Client: A helical lysine is met by a salt bridge, a hydrogen bond and an aromatic ring from my antibody Fv. It belongs to the target, a hybrid cluster protein-associated redox disulfide domain-containing protein from Fusobacteriales.

Target: MVTKDMNILEAAQKYPVITTIFKKYGLGCIGCMVAAGETLGEGLEAHGLNADAVVAEINKLIEEENK

Starting Fv: VH: EVQLVESGGGLVQPGGSLRLSCAASGFNFDEAQMNWVRQAPGKGLEWVGEIPSTKRRGTTHYAESVKGRFTISRDDSKNSLYLQMNSLKTEDTAVYYCARDGGYYDEETGELQETMPWGQGTTVTVSS VL: DIVMTQTPLSLSVTPGQPASISCKSSQSEDENLLPEYLNWVLQKPGQSPQRLIYEASNRDSGVPDRFSGSGSGTDFTLKISRVEAEDVGVYYCMQDFSGWTFGQGTKLEIK

Computed backbone of the complex, before any changes:
């Protein structure tokens, strides 16, 4: 499970499925967010997204993989 | 059907300016991140730059070779992407392609689209 | 800045034989993520580029299954199990993690 306070690099390395969600929502320059040390919440909100909703979607996908 | 069509290429002298357009259809342009890529005669592909969706708050990014001379913009009401090229050099001679980033959501189908469409290209020749 | 290095730069193959193209990235800090942003692009003679492979190993729609991608870390490979005449062109690896960066290209010709 991930939270919006998690570092983007750490979260994405642990749960590669997060990159699918990043691409779905058209987040540009993932490497820029990683270099800035952004959290999931910071990166999502900086792109005008609802961080709580997107994190919930990510966690649903992670649970489906773990079943 | 997804289409990208570039236009505005032509012959221009060194130091001149030219504006390229890319007309998009068949997808939600306002949600897409867009790119310009060029190819000099007989050479490989070179990324020029990117522009985020206007629904996001990211910024444009450029290859070092064009930074300060080229500007990418978009007009979502016209489903159009633009490349303003100033202070042109002979090494800017190339075919210019627009391309969309892969992995966008297609509102018509409700599915994540995994294709990366490219236009057919427009030719820019910088020569005295 | 990310550099993508392809080998070989040119490849001449008898029809029906396999082909293999290597791509190495200079990026090391985020190498766990590179497979998620590694693409292969083909430009056939006189045509626009088209993506063949995304996320290192996934074929785009309509790409024949004789094309396969693999790799991890900074090392990636495109394989064509049985080359056909329609496969001629220039193959590029490309990262889209931080902007786009292309390899030099590998020209595939039929012998």
């Amino acid at each position: 499970m991930v939270t919006k306070d998690m570092n983007i690099l750490e979260a994405a390395q642990k749960y590669p499925v997060i990159t699918t969600i990043f691409k779905k929502y058209g987040l540009g320059c993932i490497g820029c967010m990683v270099a800035a040390g952004e959290t999931l919440g910071e990166g999502l909100e900086a792109h005008g997204l609802n961080a709580d909703a997107v994190v919930a979607e990510i966690n649903k996908l992670i649970e489906e993989e773990n079943k | 059907e997804v289409q990208l069509v570039e236009s505005g290429g032509g012959l221009v002298q060194p130091g001149g300016s030219l504006r390229l357009s890319c007309a998009a259809s068949g997808f939600n342009f306002d949600e897409a991140q867009m790119n310009w890529v060029r190819q000099a005669p007989g050479k490989g592909l070179e990324w020029v730059g990117e522009i985020p969706s206007t629904k996001r708050r990211g910024t444009t990014h450029y290859a070092e070779s064009v930074k300060g001379r080229f500007t990418i913009s978009r007009d979502d009401s016209k489903n159009s992407l633009y490349l303003q090229m100033n202070s042109l050099k002979t090494e800017d001679t190339a075919v210019y392609y627009c391309a969309r980033d892969g992995g966008y959501y297609d509102e018509e189908t409700g599915e994540l689209q995994e294709t990366m469409p490219w236009g057919q290209g427009t030719t820019v020749t910088v020569s005295s | 800045d990310i550099v993508m290095t392809q080998t070989p730069l040119s490849l001449s193959v008898t029809p029906g034989q396999p082909a293999s193209i290597s791509c190495k990235s200079s990026q090391s800090e985020d190498e766990n993520l590179l497979p998620e942003y590694l693409n292969w692009v083909l430009q056939k003679p006189g045509q626009s580029p088209q993506r063949l492979i995304y996320e290192a190993s996934n074929r785009d729609s309509g790409v024949p299954d004789r094309f396969s991608g693999s790799g991890s870390g900074t090392d990636f490979t495109l394989k064509i199990s049985r080359v056909e005449a329609e496969d001629v062109g220039v193959y590029y690896c490309m990262q889209d993690f931080s902007g786009w960066t292309f390899g030099q290209g590998t020209k595939l010709e039929i012998k």

Consultant: That is target Lys23. All structures and binding outcomes here are predictions from a modelled interface, not measurements. HC and LC mark the binder's heavy and light chains, each numbered sequentially.

Client: The first round changes HC Tyr105 to His and LC Leu33 to Asp. The tyrosine touches target Lys24; the leucine, target Leu9, Ala12 and Gln13. Which binds more strongly, variant or start?

Consultant: The start is predicted stronger. The variant has no reliable pose. Putting a charge against nonpolar side chains may be costly, but either mutation could be responsible.

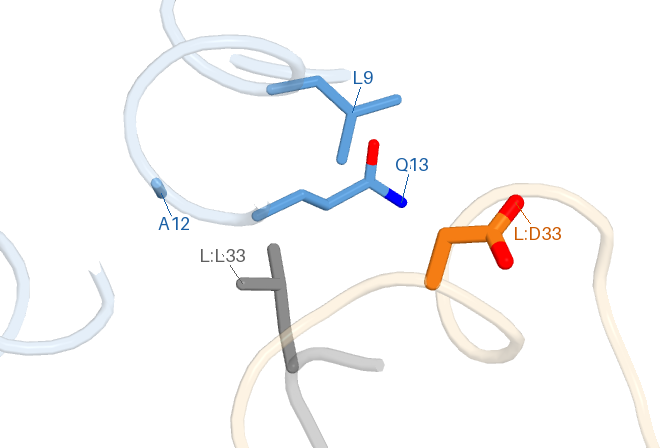
LC Leu33 to Asp, overlaid on the earlier pose, with the old side chain gray, the new orange, and target Leu9, Ala12 and Gln13 blue. Here and below, any dashes link polar atoms that lie close in one sampled model; the text counts only contacts that most of the models share.

Client: HC Arg56 hydrogen-bonds to target Tyr25's backbone and touches His47 and Leu49; LC Asp30 grazes target Leu9 and Val34. With just HC Arg56 to Gln and LC Asp30 to Tyr, would binding stay the same?

Consultant: Yes, about the same by prediction, so neither is kept. Gln56 rests on target Tyr25, and Tyr30 on target Leu9 and Gln13. A gain and a loss may cancel.

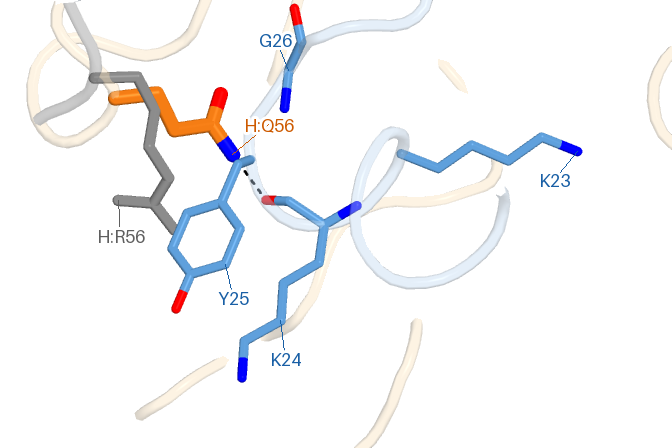
HC Arg56 to Gln near target Lys23, Lys24, Tyr25 and Gly26, with the old binder overlaid on the new pose.

Client: HC Arg57 hydrogen-bonds to target Glu45's backbone. Is Arg57 to Lys likely to harm binding?

Consultant: No, it is predicted neutral, and arginine stays. Lysine lies against target His47 and Gly48 instead, perhaps an even trade.

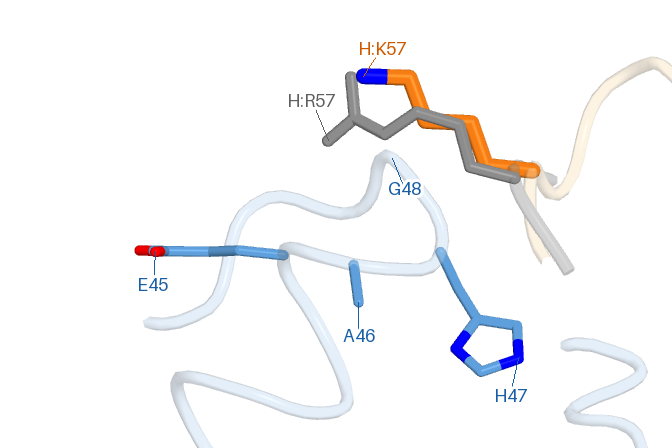
HC Arg57 to Lys beside target Glu45, Ala46, His47 and Gly48.

Client: LC Tyr37 contacts target Thr19, Lys23 and Ile30. Would Tyr37 to Val be an upgrade?

Consultant: No, a predicted downgrade. No dependable pose emerges, but valine is probably too short to span those residues.

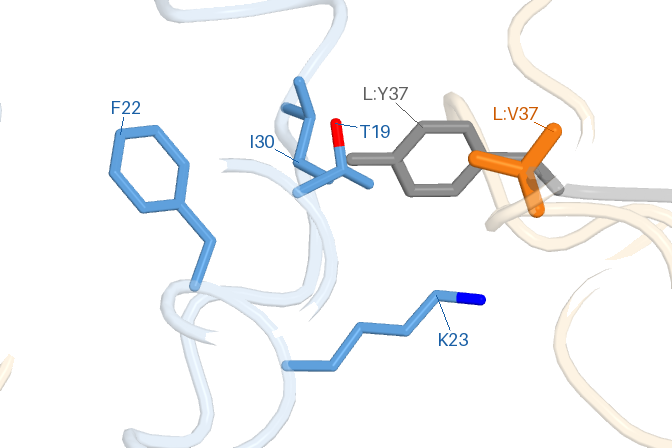
LC Tyr37 to Val with target Thr19, Phe22, Lys23 and Ile30.

Client: LC Phe97, in CDR-L3, makes backbone hydrogen bonds with target Ile30 and Gly31, touching both and Val34. Does Phe97 to Tyr loosen the hold?

Consultant: No, the modelled hold is much the same, and phenylalanine stays. Tyrosine loses only the Val34 contact, so either ring seems to serve.

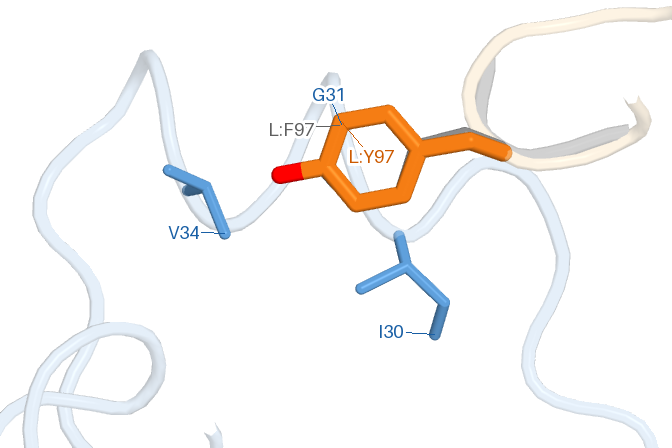
LC Phe97 to Tyr with target Ile30, Gly31 and Val34.

Client: Take LC Leu33 to Val, at target Leu9, Ala12 and Gln13, plus LC Phe97 to Gly, at target Ile30, Gly31 and Val34. How does that rank against the best design so far?

Consultant: The variant is predicted weaker, and its pose is uncertain. Both mutations remove nonpolar surface, a plausible cost, though their effects cannot be separated.

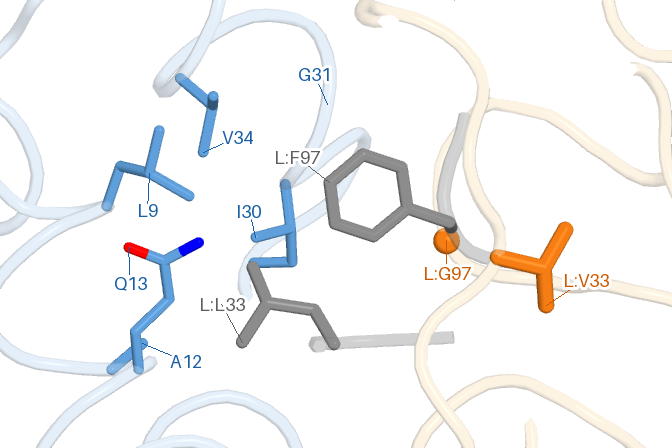
LC Phe97 to Gly and Leu33 to Val, overlaid on the earlier pose, with target Leu9, Ala12, Gln13, Ile30, Gly31 and Val34.

Client: If LC Leu33 to Asn, at that same Leu9, Ala12 and Gln13 target patch, were the only difference, would binding be unchanged?

Consultant: No, it is expected to decrease, so leucine stays. There is no trustworthy pose, but asparagine is similar in size and polar, suggesting this patch prefers a hydrophobic partner.

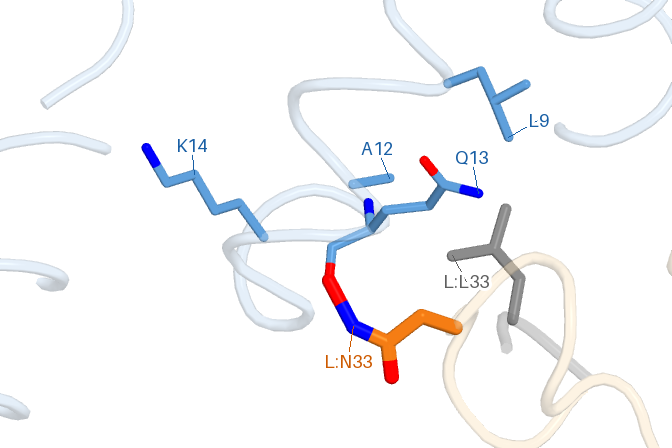
LC Leu33 to Asn near target Leu9, Ala12, Gln13 and Lys14.

Client: HC Gln33 hydrogen-bonds to target Gly28's backbone. LC Glu36 touches and hydrogen-bonds to target Thr19, while its backbone bonds to Lys23. Are HC Gln33 to Val and LC Glu36 to His likely harmful together?

Consultant: No, they are predicted beneficial, and both carry forward. Val33 meets target Gly26; His36 lies against target Pro16 and Thr19, keeping the backbone bond. HC Glu50 gains a hydrogen bond to target Cys29's backbone, and HC His61 reaches target Cys32. Closer packing may explain it, but neither mutation can be credited alone.

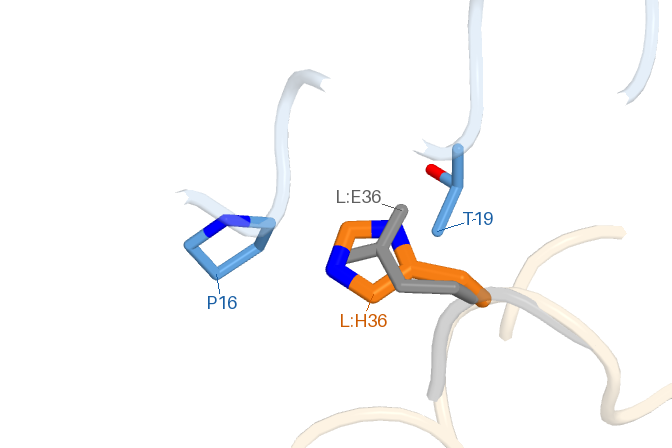
LC Glu36 to His with target Pro16 and Thr19.

Client: LC Asp30 now skims target Leu9 and Gln13. Would Asp30 to Tyr by itself be an upgrade?

Consultant: Yes, a predicted upgrade, and it is kept. The ring settles against target Leu9 and Val34, which probably suit it better than a carboxylate. LC Leu33 gains contact with target Gln13, while LC Ser98 loses target Gly31. Earlier, HC Arg56 to Gln may have masked the benefit, though the surrounding design also differed.

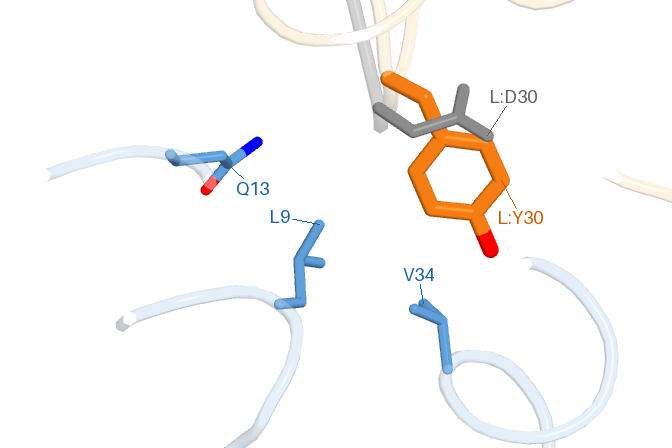
LC Asp30 to Tyr with target Leu9, Gln13 and Val34.

Client: HC Gln113, in CDR-H3, has no lasting target contact. Does Gln113 to Tyr reduce the hold?

Consultant: No, the computed hold is essentially unaffected, and glutamine stays. Tyrosine also seems out of reach. LC Tyr37 loses target Ile30 at no apparent cost.

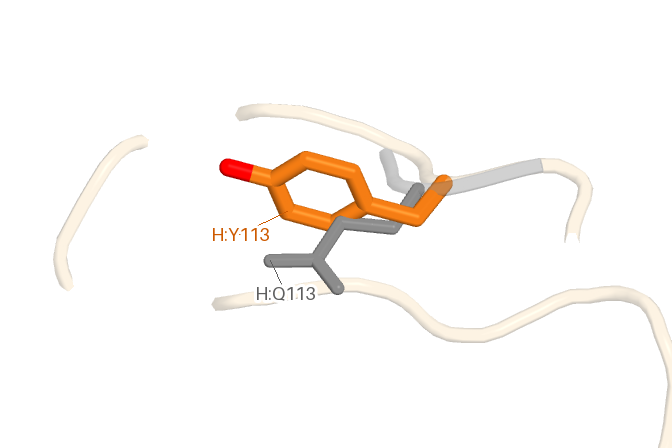
HC Gln113 to Tyr, with no target residue close enough to draw.

Client: HC Tyr105 leans on target Lys24, while LC Glu31 makes no consistent contact. Rank HC Tyr105 to Trp plus LC Glu31 to Ala against the best design so far.

Consultant: The designs are predicted equivalent, so neither mutation is kept. Trp105 still meets Lys24, apparently one ring standing in for another, and Ala31 remains unengaged. LC Tyr37 loses its packing against target Lys23 and Ile30.

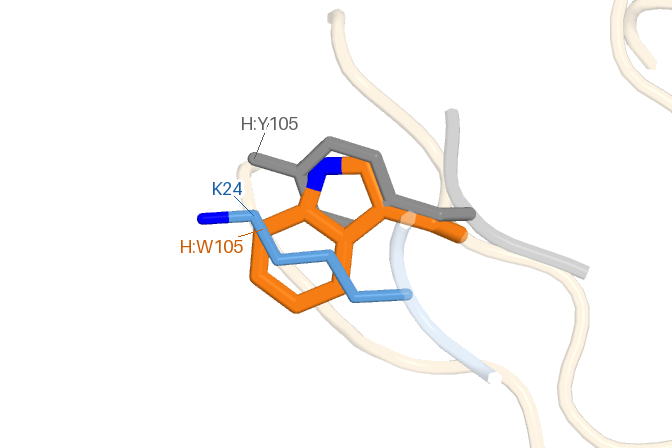
HC Tyr105 to Trp beside target Lys24.

Client: In the best design so far, LC Tyr37 touches target Thr19, Lys23 and Ile30. With only Tyr37 to Ser, would binding remain the same?

Consultant: No, predicted binding falls, so tyrosine stays. Serine just brushes target Lys23, whose salt bridge shifts from LC Glu55 to LC Asp96. LC Leu33 loses target Gln13, and LC His36 loses target Thr19. Taken with the valine result, this suggests the large ring supports neighboring contacts.

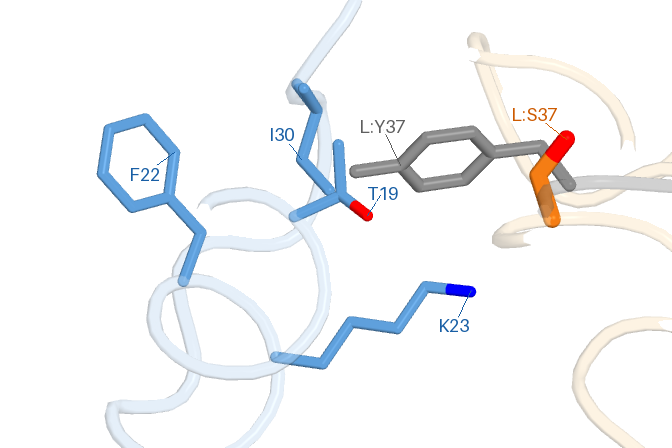
LC Tyr37 to Ser with target Thr19, Phe22, Lys23 and Ile30.

Client: Is HC Tyr105 to Trp alone, at its contact with target Lys24, likely harmful?

Consultant: No, it is expected to be neutral and is not adopted. The larger ring finds only the same lysine, probably adding little.

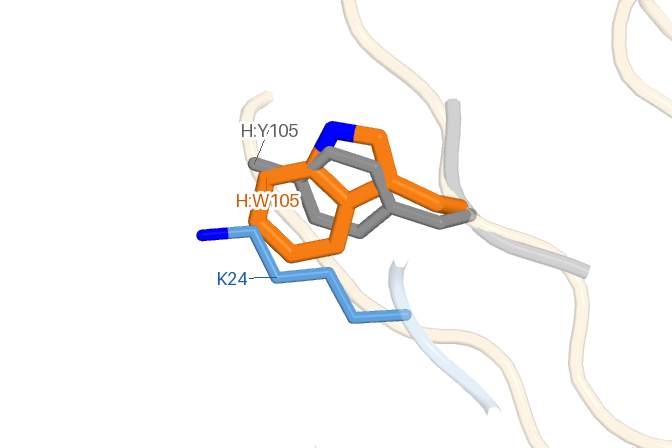
HC Tyr105 to Trp against target Lys24.

Client: Suppose HC Arg57 to Lys enters this design, where arginine still bonds to target Glu45's backbone. An upgrade?

Consultant: No, the prediction is a wash, so arginine remains. Lysine touches target His47 and Gly48 and forms a backbone-to-backbone hydrogen bond with His47, perhaps offsetting the lost bond.

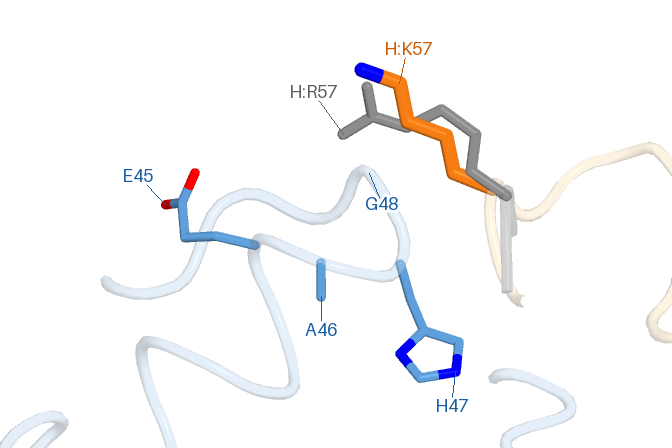
HC Arg57 to Lys near target Glu45, Ala46, His47 and Gly48.

Client: LC Glu29 grazes target Gln13, while LC Asn32 touches it and hydrogen-bonds to its backbone. Do Glu29 to Ala and Asn32 to Leu weaken the hold?

Consultant: No, the modelled hold is about the same, and neither is kept. Ala29 still grazes Gln13, and Leu32 rests against it without the hydrogen bond, which therefore looks replaceable.

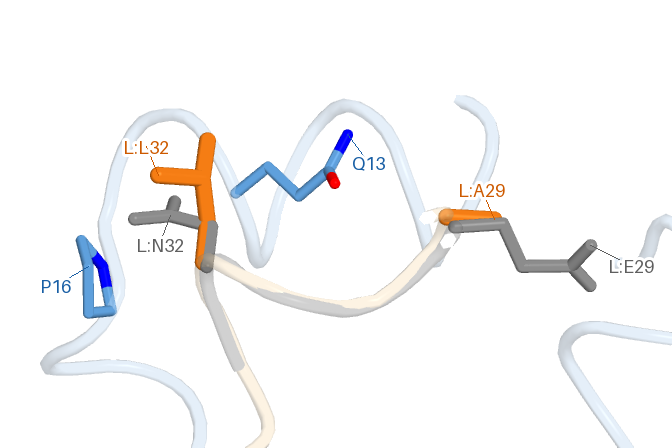
LC Asn32 to Leu and Glu29 to Ala with target Gln13 and Pro16.

Client: HC Pro52, in CDR-H2, makes no persistent target contact. Which binds more strongly, Pro52 to Thr or the best design so far?

Consultant: The variant is predicted far stronger and is kept. Thr52 only skims target Gly26, Leu27, Gly28 and His47. HC Arg57 trades its bond to target Glu45 for packing against Gly48, while LC Tyr30 loses target Val34 and LC Tyr37 loses target Ile30. These contacts do not explain so large a gain; removing proline's backbone constraint may let the loop sit better.

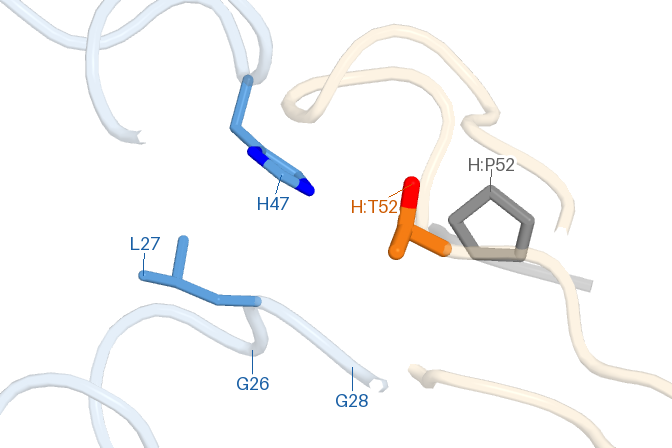
HC Pro52 to Thr with target Gly26, Leu27, Gly28 and His47.

Client: Which design is best overall?

Consultant: That one, predicted to bind far better than the start, with a confidently modelled interface. It carries HC Gln33 to Val, HC Pro52 to Thr, LC Asp30 to Tyr and LC Glu36 to His.

Its sequence: VH: EVQLVESGGGLVQPGGSLRLSCAASGFNFDEAVMNWVRQAPGKGLEWVGEITSTKRRGTTHYAESVKGRFTISRDDSKNSLYLQMNSLKTEDTAVYYCARDGGYYDEETGELQETMPWGQGTTVTVSS VL: DIVMTQTPLSLSVTPGQPASISCKSSQSEYENLLPHYLNWVLQKPGQSPQRLIYEASNRDSGVPDRFSGSGSGTDFTLKISRVEAEDVGVYYCMQDFSGWTFGQGTKLEIK

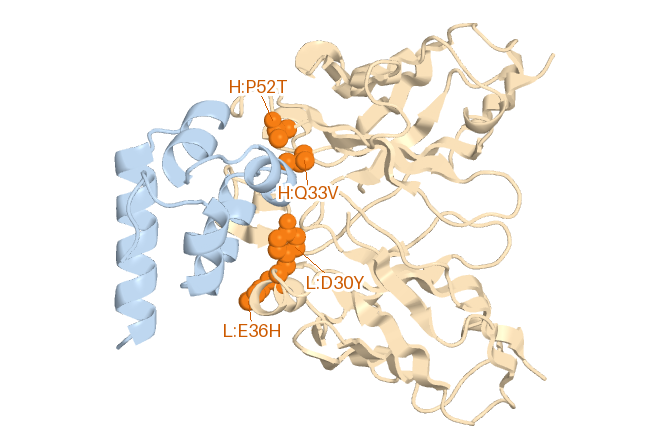
The final complex, target pale blue and binder pale orange, with side chains that differ from the start as orange spheres.

Client: What does this target want from a binder?

Consultant: Along its helices, the predictions favor substantial hydrophobic or aromatic side chains: LC Tyr30 on target Leu9, LC Leu33 on target Ala12, Gln13 and Pro16, and LC Tyr37 on target Thr19 and Lys23. That lysine also pairs with acidic LC Glu55. At LC 97, phenylalanine or tyrosine supplies packing and backbone bonds to target Ile30 and Gly31.

Facing the target's glycine- and cysteine-rich stretch, they favor threonine over proline at HC 52, and HC Val33 jointly with LC His36 over at target Thr19. HC Glu50 and His61 meet target Cys29, while HC Arg56 and Arg57 cover target His47.

They show little to gain from lysine at HC 57, a larger ring at HC 105 or tyrosine at HC 113, and they argue against small residues at LC 37 and polar ones at LC 33.